A tryptophan in a loop of the target, a DUF192 domain-containing protein from Spirochaetaceae, sits at the centre of the site occupied by a 94-residue minibinder.

Target sequence: MRVGDHPFRVELAVTVEDRARGLMFREDLAPDQAMLFVFPDSAPRSFWMKDTPLPLSIAFISAAGVILEMYDMEPLSLDPVRSRFPARFALEVNQGRFTELGIAPGDRIELEKLPPALRP

Starting binder sequence: SEAERIRQAIEDLRRIKEKIERGEELTEDDLRKIASYAKLAIELDPDAGRRLFAVYREYGVGPGIFDENADPIEVVYEEIEVLLRILERLLRRQ

In silico complex, binder last:
């Protein structure tokens, strides 16, 4: 899946259990790997880093596949990171990876790479 | 040894549980220990993951998702209680 102009190997978190597990306990993530959280609707989202030692960045994404907001998240922190706008998706990558690749708000993810049932 | 690792985990988790009961803030080291011992429990007992995620489901939260109505410290406290039960059982098998 492309994020902006850059290819990523994306793991999907679709079920309530998959989204709750997220990247918990993972100690490594390849530079081209990401996790895409797929929600059933668009709503404000809150994420935290409990049991997650990896330094991560998150992008909150609209139903149109547009990146709305991006944040760095502190390893193991219990302080939630909250979206300001309703999000249909969230994308987690290694911290700093968005900046390294010049990925910014307004960039798109390839919604057509999702299974048809998961597309808005 | 594995038994020694389990005993250390139990001791540290009890200390952290007592900190919560006293209203003391958890340090980054406390949070790192909880995460490390949760990983240890899951590695030693495959059913441990199911029991841990049951806590998250009960509170309507998960490590990658947080319900604003949930109390973060209450979730951690319940996690520690589940971990202690798992690790104490595993220690008896040693």
């Amino acid at each position: 899946m492309r994020v902006g102009d850059h290819p990523f190997r994306v793991e999907l978190a679709v079920t309530v259990e998959d989204r709750a597990r997220g990247l918990m306990f993972r100690e490594d993530l390849a530079p081209d790997q990401a996790m895409l959280f797929v929600f059933p609707d668009s709503a404000p989202r809150s994420f935290w880093m409990k049991d997650t030692p990896l330094p991560l960045s998150i992008a909150f994404i609209s139903a149109a596949g547009v990146i709305l907001e991006m944040y760095d998240m502190e390893p193991l922190s219990l302080d939630p990171v909250r979206s300001r706008f309703p999000a249909r998706f969230a994308l987690e990558v290694n911290q700093g990876r968005f900046t390294e690749l010049g990925i910014a708000p307004g960039d798109r993810i390839e919604l057509e790479k999702l299974p048809p049932a998961l597309r808005p | 040894s594995e038994a020694e690792r389990i005993r250390q985990a139990i001791e540290d988790l009890r200390r952290i549980k007592e900190k919560i009961e006293r209203g003391e803030e958890l340090t980054e080291d406390d949070l790192r220990k909880i995460a490390s011992y949760a990983k240890l429990a899951i590695e030693l007992d495959p059913d441990a993951g199911r029991r841990l995620f049951a806590v998250y489901r009960e509170y309507g939260v998960g490590p990658g998702i947080f319900d604003e109505n949930a109390d973060p410290i209450e979730v951690v406290y319940e996690e520690i209680e589940v971990l202690l039960r798992i690790l104490e059982r595993l220690l008896r098998r040693q």

All structures and binding effects described here are computed, not measured. The tryptophan is target W48, met by the binder's loop at 62–66 and by helix 4, while helices 2 and 3 lie against target F25 and M24. Each variant is made from and compared with the parent sequence, the best design so far, and its mutations carry forward only if it improves on that parent.

With P63→D and E79→D, the predicted affinity falls sharply. In the parent, loop residue P63 rests on target A20 and M24, and E79 in helix 4 forms a salt bridge with target K50. The variant cannot be placed reliably, so a poorly buried charge and a shortened bridge are only possible explanations.

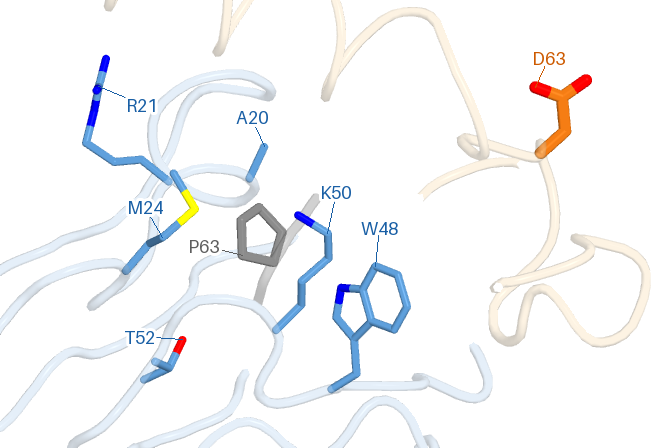
P63→D overlaid on the parent's pose near target A20, M24 and W48, with the old side chain gray, the new one orange and target residues blue. In every panel, a dashed line is a polar contact in that particular model; some don't hold up in repeat predictions, and the text doesn't count them.

The I34→R, E68→W variant, modelled with the target, is seemingly a much weaker binder. I34 in helix 2 only grazes target D51, as loop residue E68 does target S46 and R82. No dependable complex emerges, and such light contacts do not explain the loss.

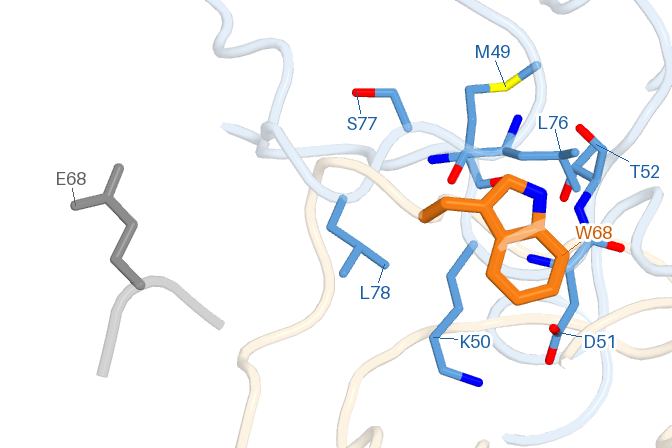
E68→W overlaid on the parent's pose, with target K50, D51, L76 and L78 drawn.

R32→A with E79→A seems to hurt predicted binding badly. Alanine would shrink the contact between helix 2 and target L76 and remove the bridge to target K50. Either could matter, but the variant's placement is uncertain.

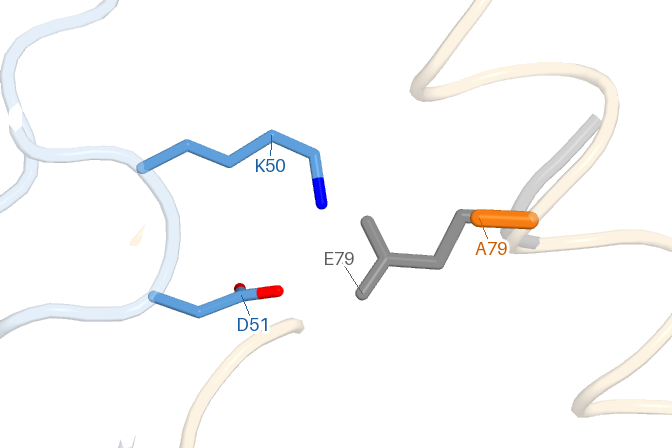
E79→A overlaid on the parent's pose beside target K50 and D51.

With A35→I and K39→G, computed affinity drops steeply, leaving no trustworthy pose. In helix 2, A35 sits against target D51 and K39 pairs with target E27. Isoleucine may crowd the first site, while glycine gives up the charge and may loosen the helix.

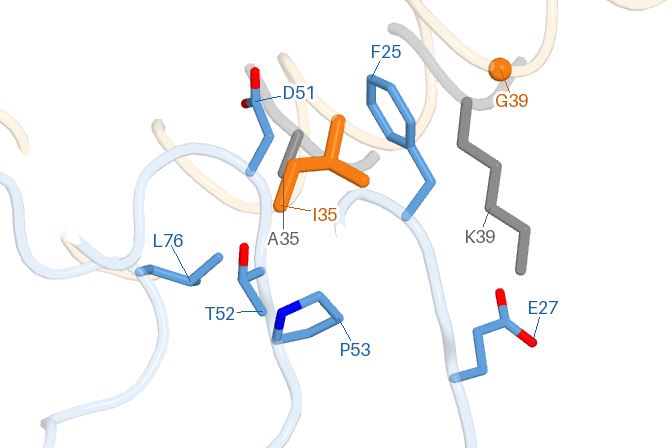
A35→I and K39→G with target F25, E27 and D51.

The A35→K, P72→K variant is predicted to bind far more weakly. Lysine could in principle pair with target D51, but it may be a poor substitute for the P72 ring, which holds helix 4 against target W48. The new contacts are unresolved.

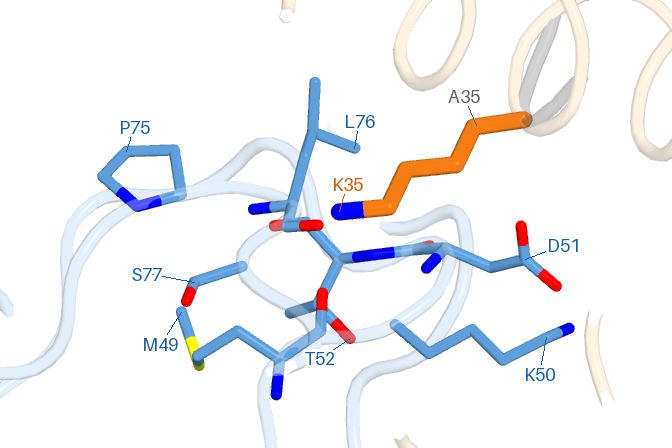
A35→K overlaid on the parent's pose near target K50, D51 and L76.

L31→A with A35→I appears very damaging to modelled binding. L31 in helix 2 nestles against target L76 and L78, a hydrophobic patch that alanine probably cannot cover. Without a credible complex, that loss cannot be separated from the added bulk at 35.

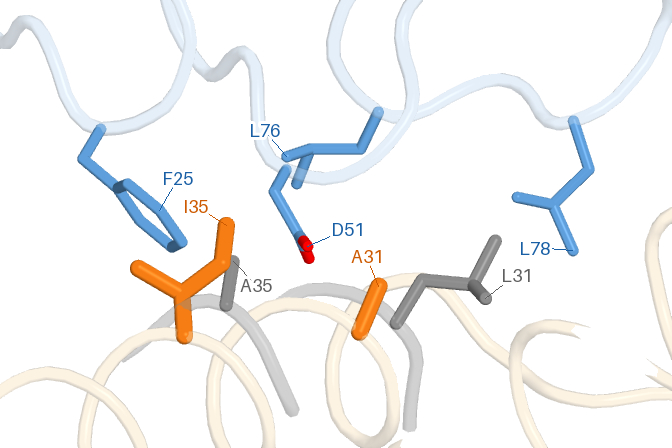
L31→A and A35→I with target F25, D51, L76 and L78.

With K39→R and L84→E, expected affinity falls a long way, and no binding mode is clear. Arginine retains the charge facing target E27, and L84 in helix 4 has no stable target contact, so the parent's interface offers little explanation.

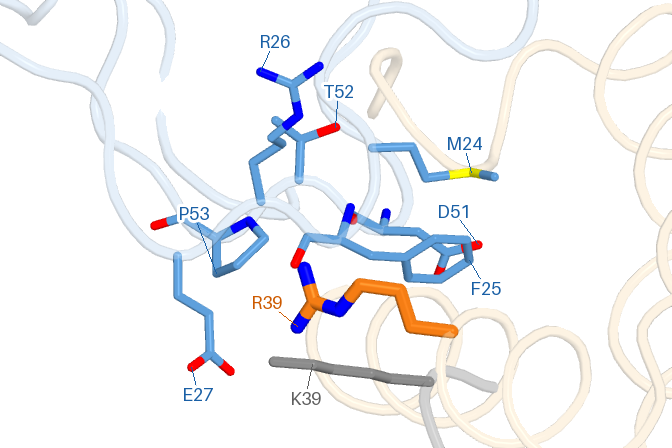
K39→R overlaid on the parent's pose near target F25, E27 and D51.

The P63→G, F66→Y variant, modelled in complex, is seemingly a much stronger binder. G63 trades proline's packing and its hydrogen bond to target W48 for a backbone bond with target A20. Y66 preserves the contacts with target S46, W48 and P80 and adds target F47. The binder's G64 and I65 backbones now hydrogen-bond to target W48, and binder V75 reaches target K50. Glycine may let the loop settle closer, though neither mutation is tested alone. Both enter the parent sequence.

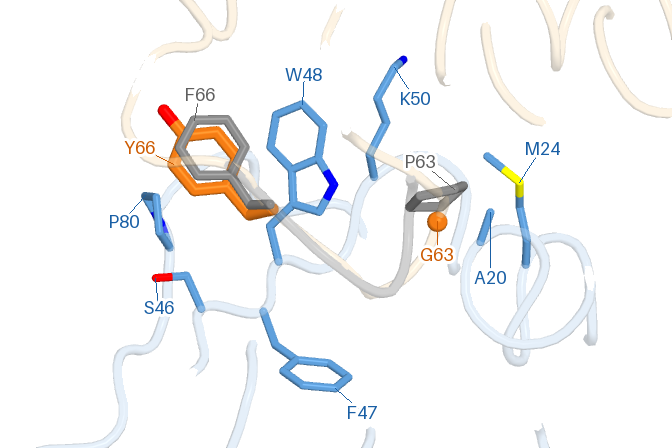
P63→G and F66→Y with target A20, S46, F47, W48 and P80.

A38→Y with K39→L seems to weaken predicted binding greatly. A38 in helix 2 lies against target F25, while K39 only brushes target F25 and E27 in this parent. Tyrosine may be too large here, although there is no reliable structure to check.

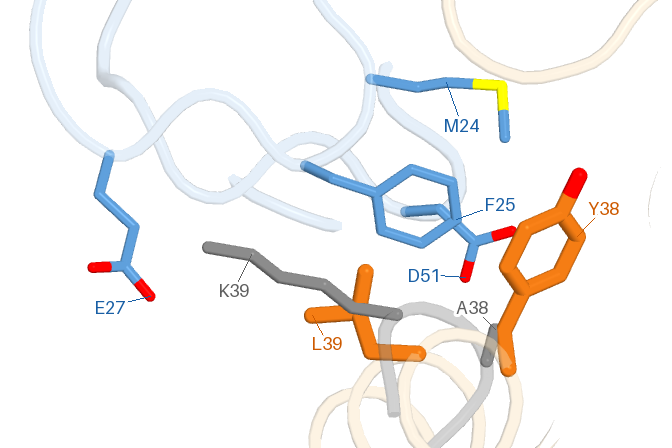
A38→Y and K39→L with target M24, F25 and E27.

With Y66→L and V75→L, computed affinity falls heavily. L66 still touches target W48 and P80 but stops packing against target S46 and F47, and L75 in helix 4 loses target K50. The bonds from binder G64 and I65 to target W48 also disappear, suggesting that the loop's fit depends on nearby side chains.

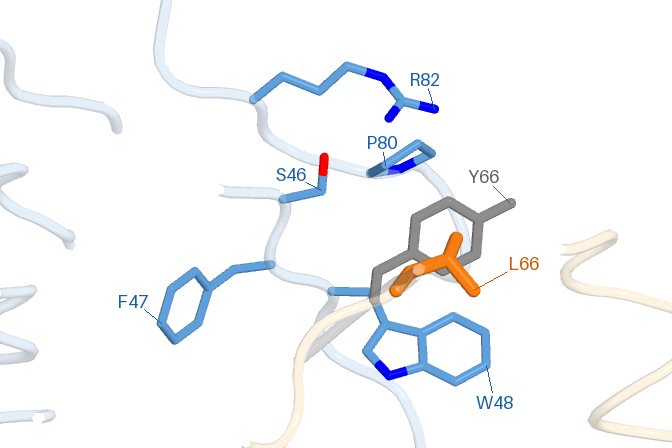
Y66→L with target S46, F47, W48 and P80.

The E28→D, V76→L variant is modelled as a far weaker binder, with no settled position. E28 in helix 2 makes no lasting target contact, and V76 in helix 4 touches target L78. These contacts do not readily explain so large an effect from conservative mutations.

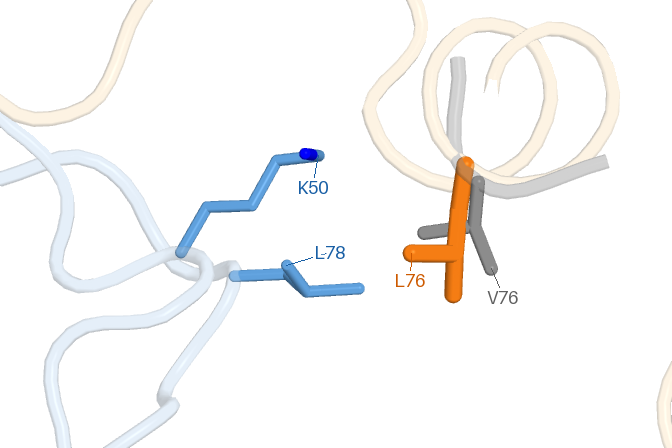
V76→L with target K50 and L78.

F53→D with E68→D seems to hurt computed binding. In helix 3, D53 exchanges packing against target R21 and M24 for a salt bridge with that arginine, and binder R57 gains one with target E17. D68 keeps the polar bonds to target S46 and R82 but no longer packs against the latter. The new charge pairs apparently do not repay the lost packing.

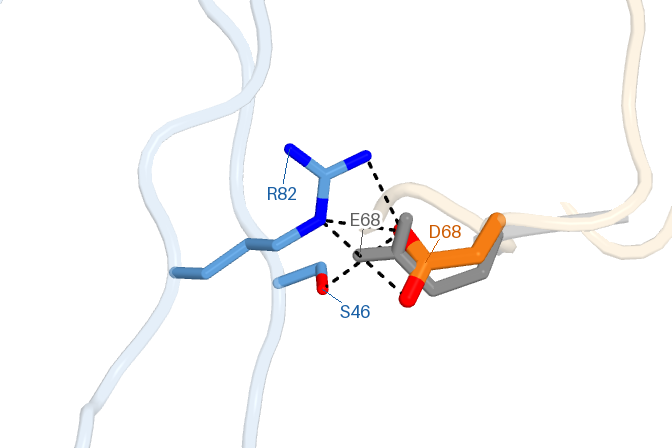
E68→D with target S46 and R82.

With Y66→E and E68→A, predicted affinity drops sharply. E66 leaves the patch around target W48 to pair with target R19, and A68 loses the bonds to target S46 and R82. Binder I65 moves from target R19 and F39 into tyrosine's former place, which suggests that the loop slips out of register.

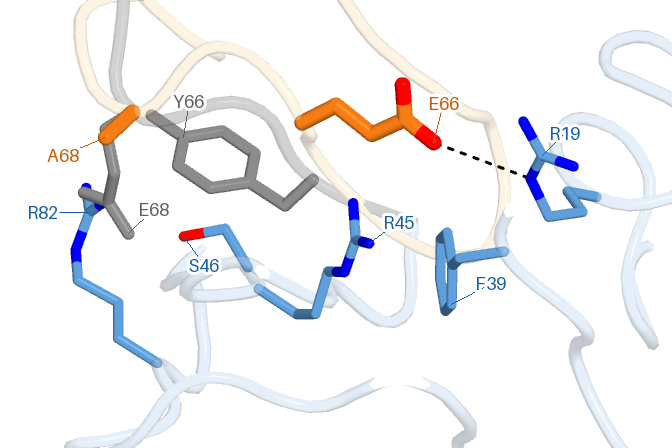
Y66→E and E68→A near target R19, F39, S46 and R82, with the parent overlaid on the new pose.

The A35→I, Y66→R variant looks a much weaker binder in the modelled complex. I35 adds contact with target F25, but binder I42 loses it and binder L31 leaves target L78. R66 finds no stable partner, and binder I65 again shifts onto target S46 and W48. A charge of either sign may be unsuited to position 66.

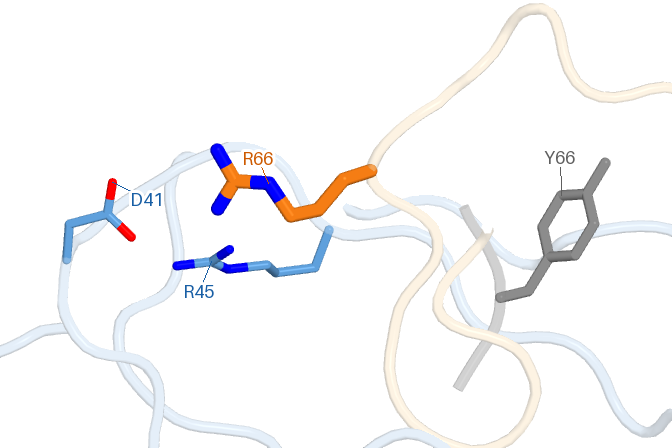
Y66→R near target D41 and R45, with the parent overlaid on the new pose.

G49→E with D67→N seems to help predicted binding. Position 49 in helix 3, previously without a steady partner, now forms a salt bridge with target R21. Loop position 67 makes no persistent target contact in either form, so the bridge is a plausible cause, though not an isolated one. Both mutations join the parent sequence.

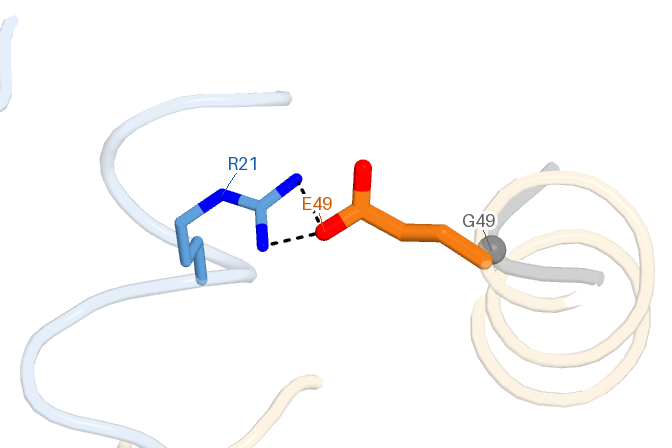
G49→E with target R21.

With K39→A and E79→W, expected affinity falls. The salt bridges to target E27 and K50 give way to packing, A39 against target F25 and W79 against target M24 and K50. Binder Y56 switches its hydrogen bond from target D51 to K50, while binder G63 and V75 lose hold of that lysine. The charge pairs may suit this region better, even though E79 lies near the like-charged target D51.

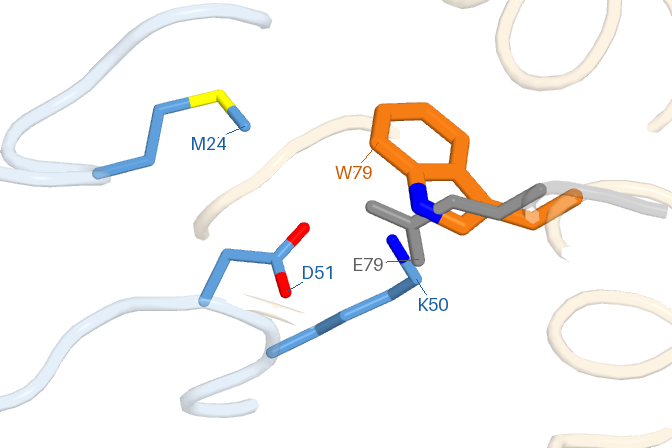
E79→W with target M24, K50 and D51.

The best design overall carries G49→E, P63→G, F66→Y and D67→N. It is predicted to bind far better than the start, and its interface is modelled with confidence.

Final binder sequence: SEAERIRQAIEDLRRIKEKIERGEELTEDDLRKIASYAKLAIELDPDAERRLFAVYREYGVGGGIYNENADPIEVVYEEIEVLLRILERLLRRQ

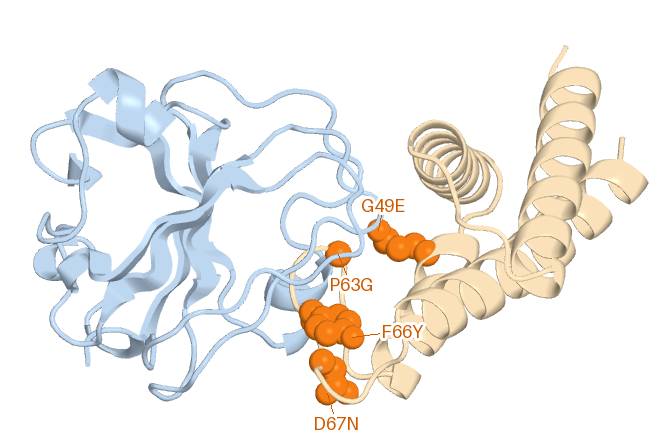
The whole final complex, with the target pale blue, the binder pale orange and the side chains that differ from the start as orange spheres.

The predictions favor a binder loop whose backbone hydrogen-bonds to target A20, S46, W48 and K50, with glycine at 63 and an aromatic ring, here tyrosine, at 66. Binder I65 lies against target F37, F39 and F47, while binder V61, P72 and V75 surround target W48. Further nonpolar contacts put binder L31 and V76 on target L78, A38 and I42 on target F25, and F53 and Y56 on target M24. Complementary charges complete the site: binder K39 with target E27, E49 with target R21, E68 with target R82, and E79 with target K50.

Because every mutation is tested in a pair, advice on single positions remains an inference. The predictions disfavor charged or aliphatic side chains at binder position 66, larger ones in place of A35 and A38, and replacement of K39 or E79. They favor adding a salt bridge beside existing packing over trading that packing away for one.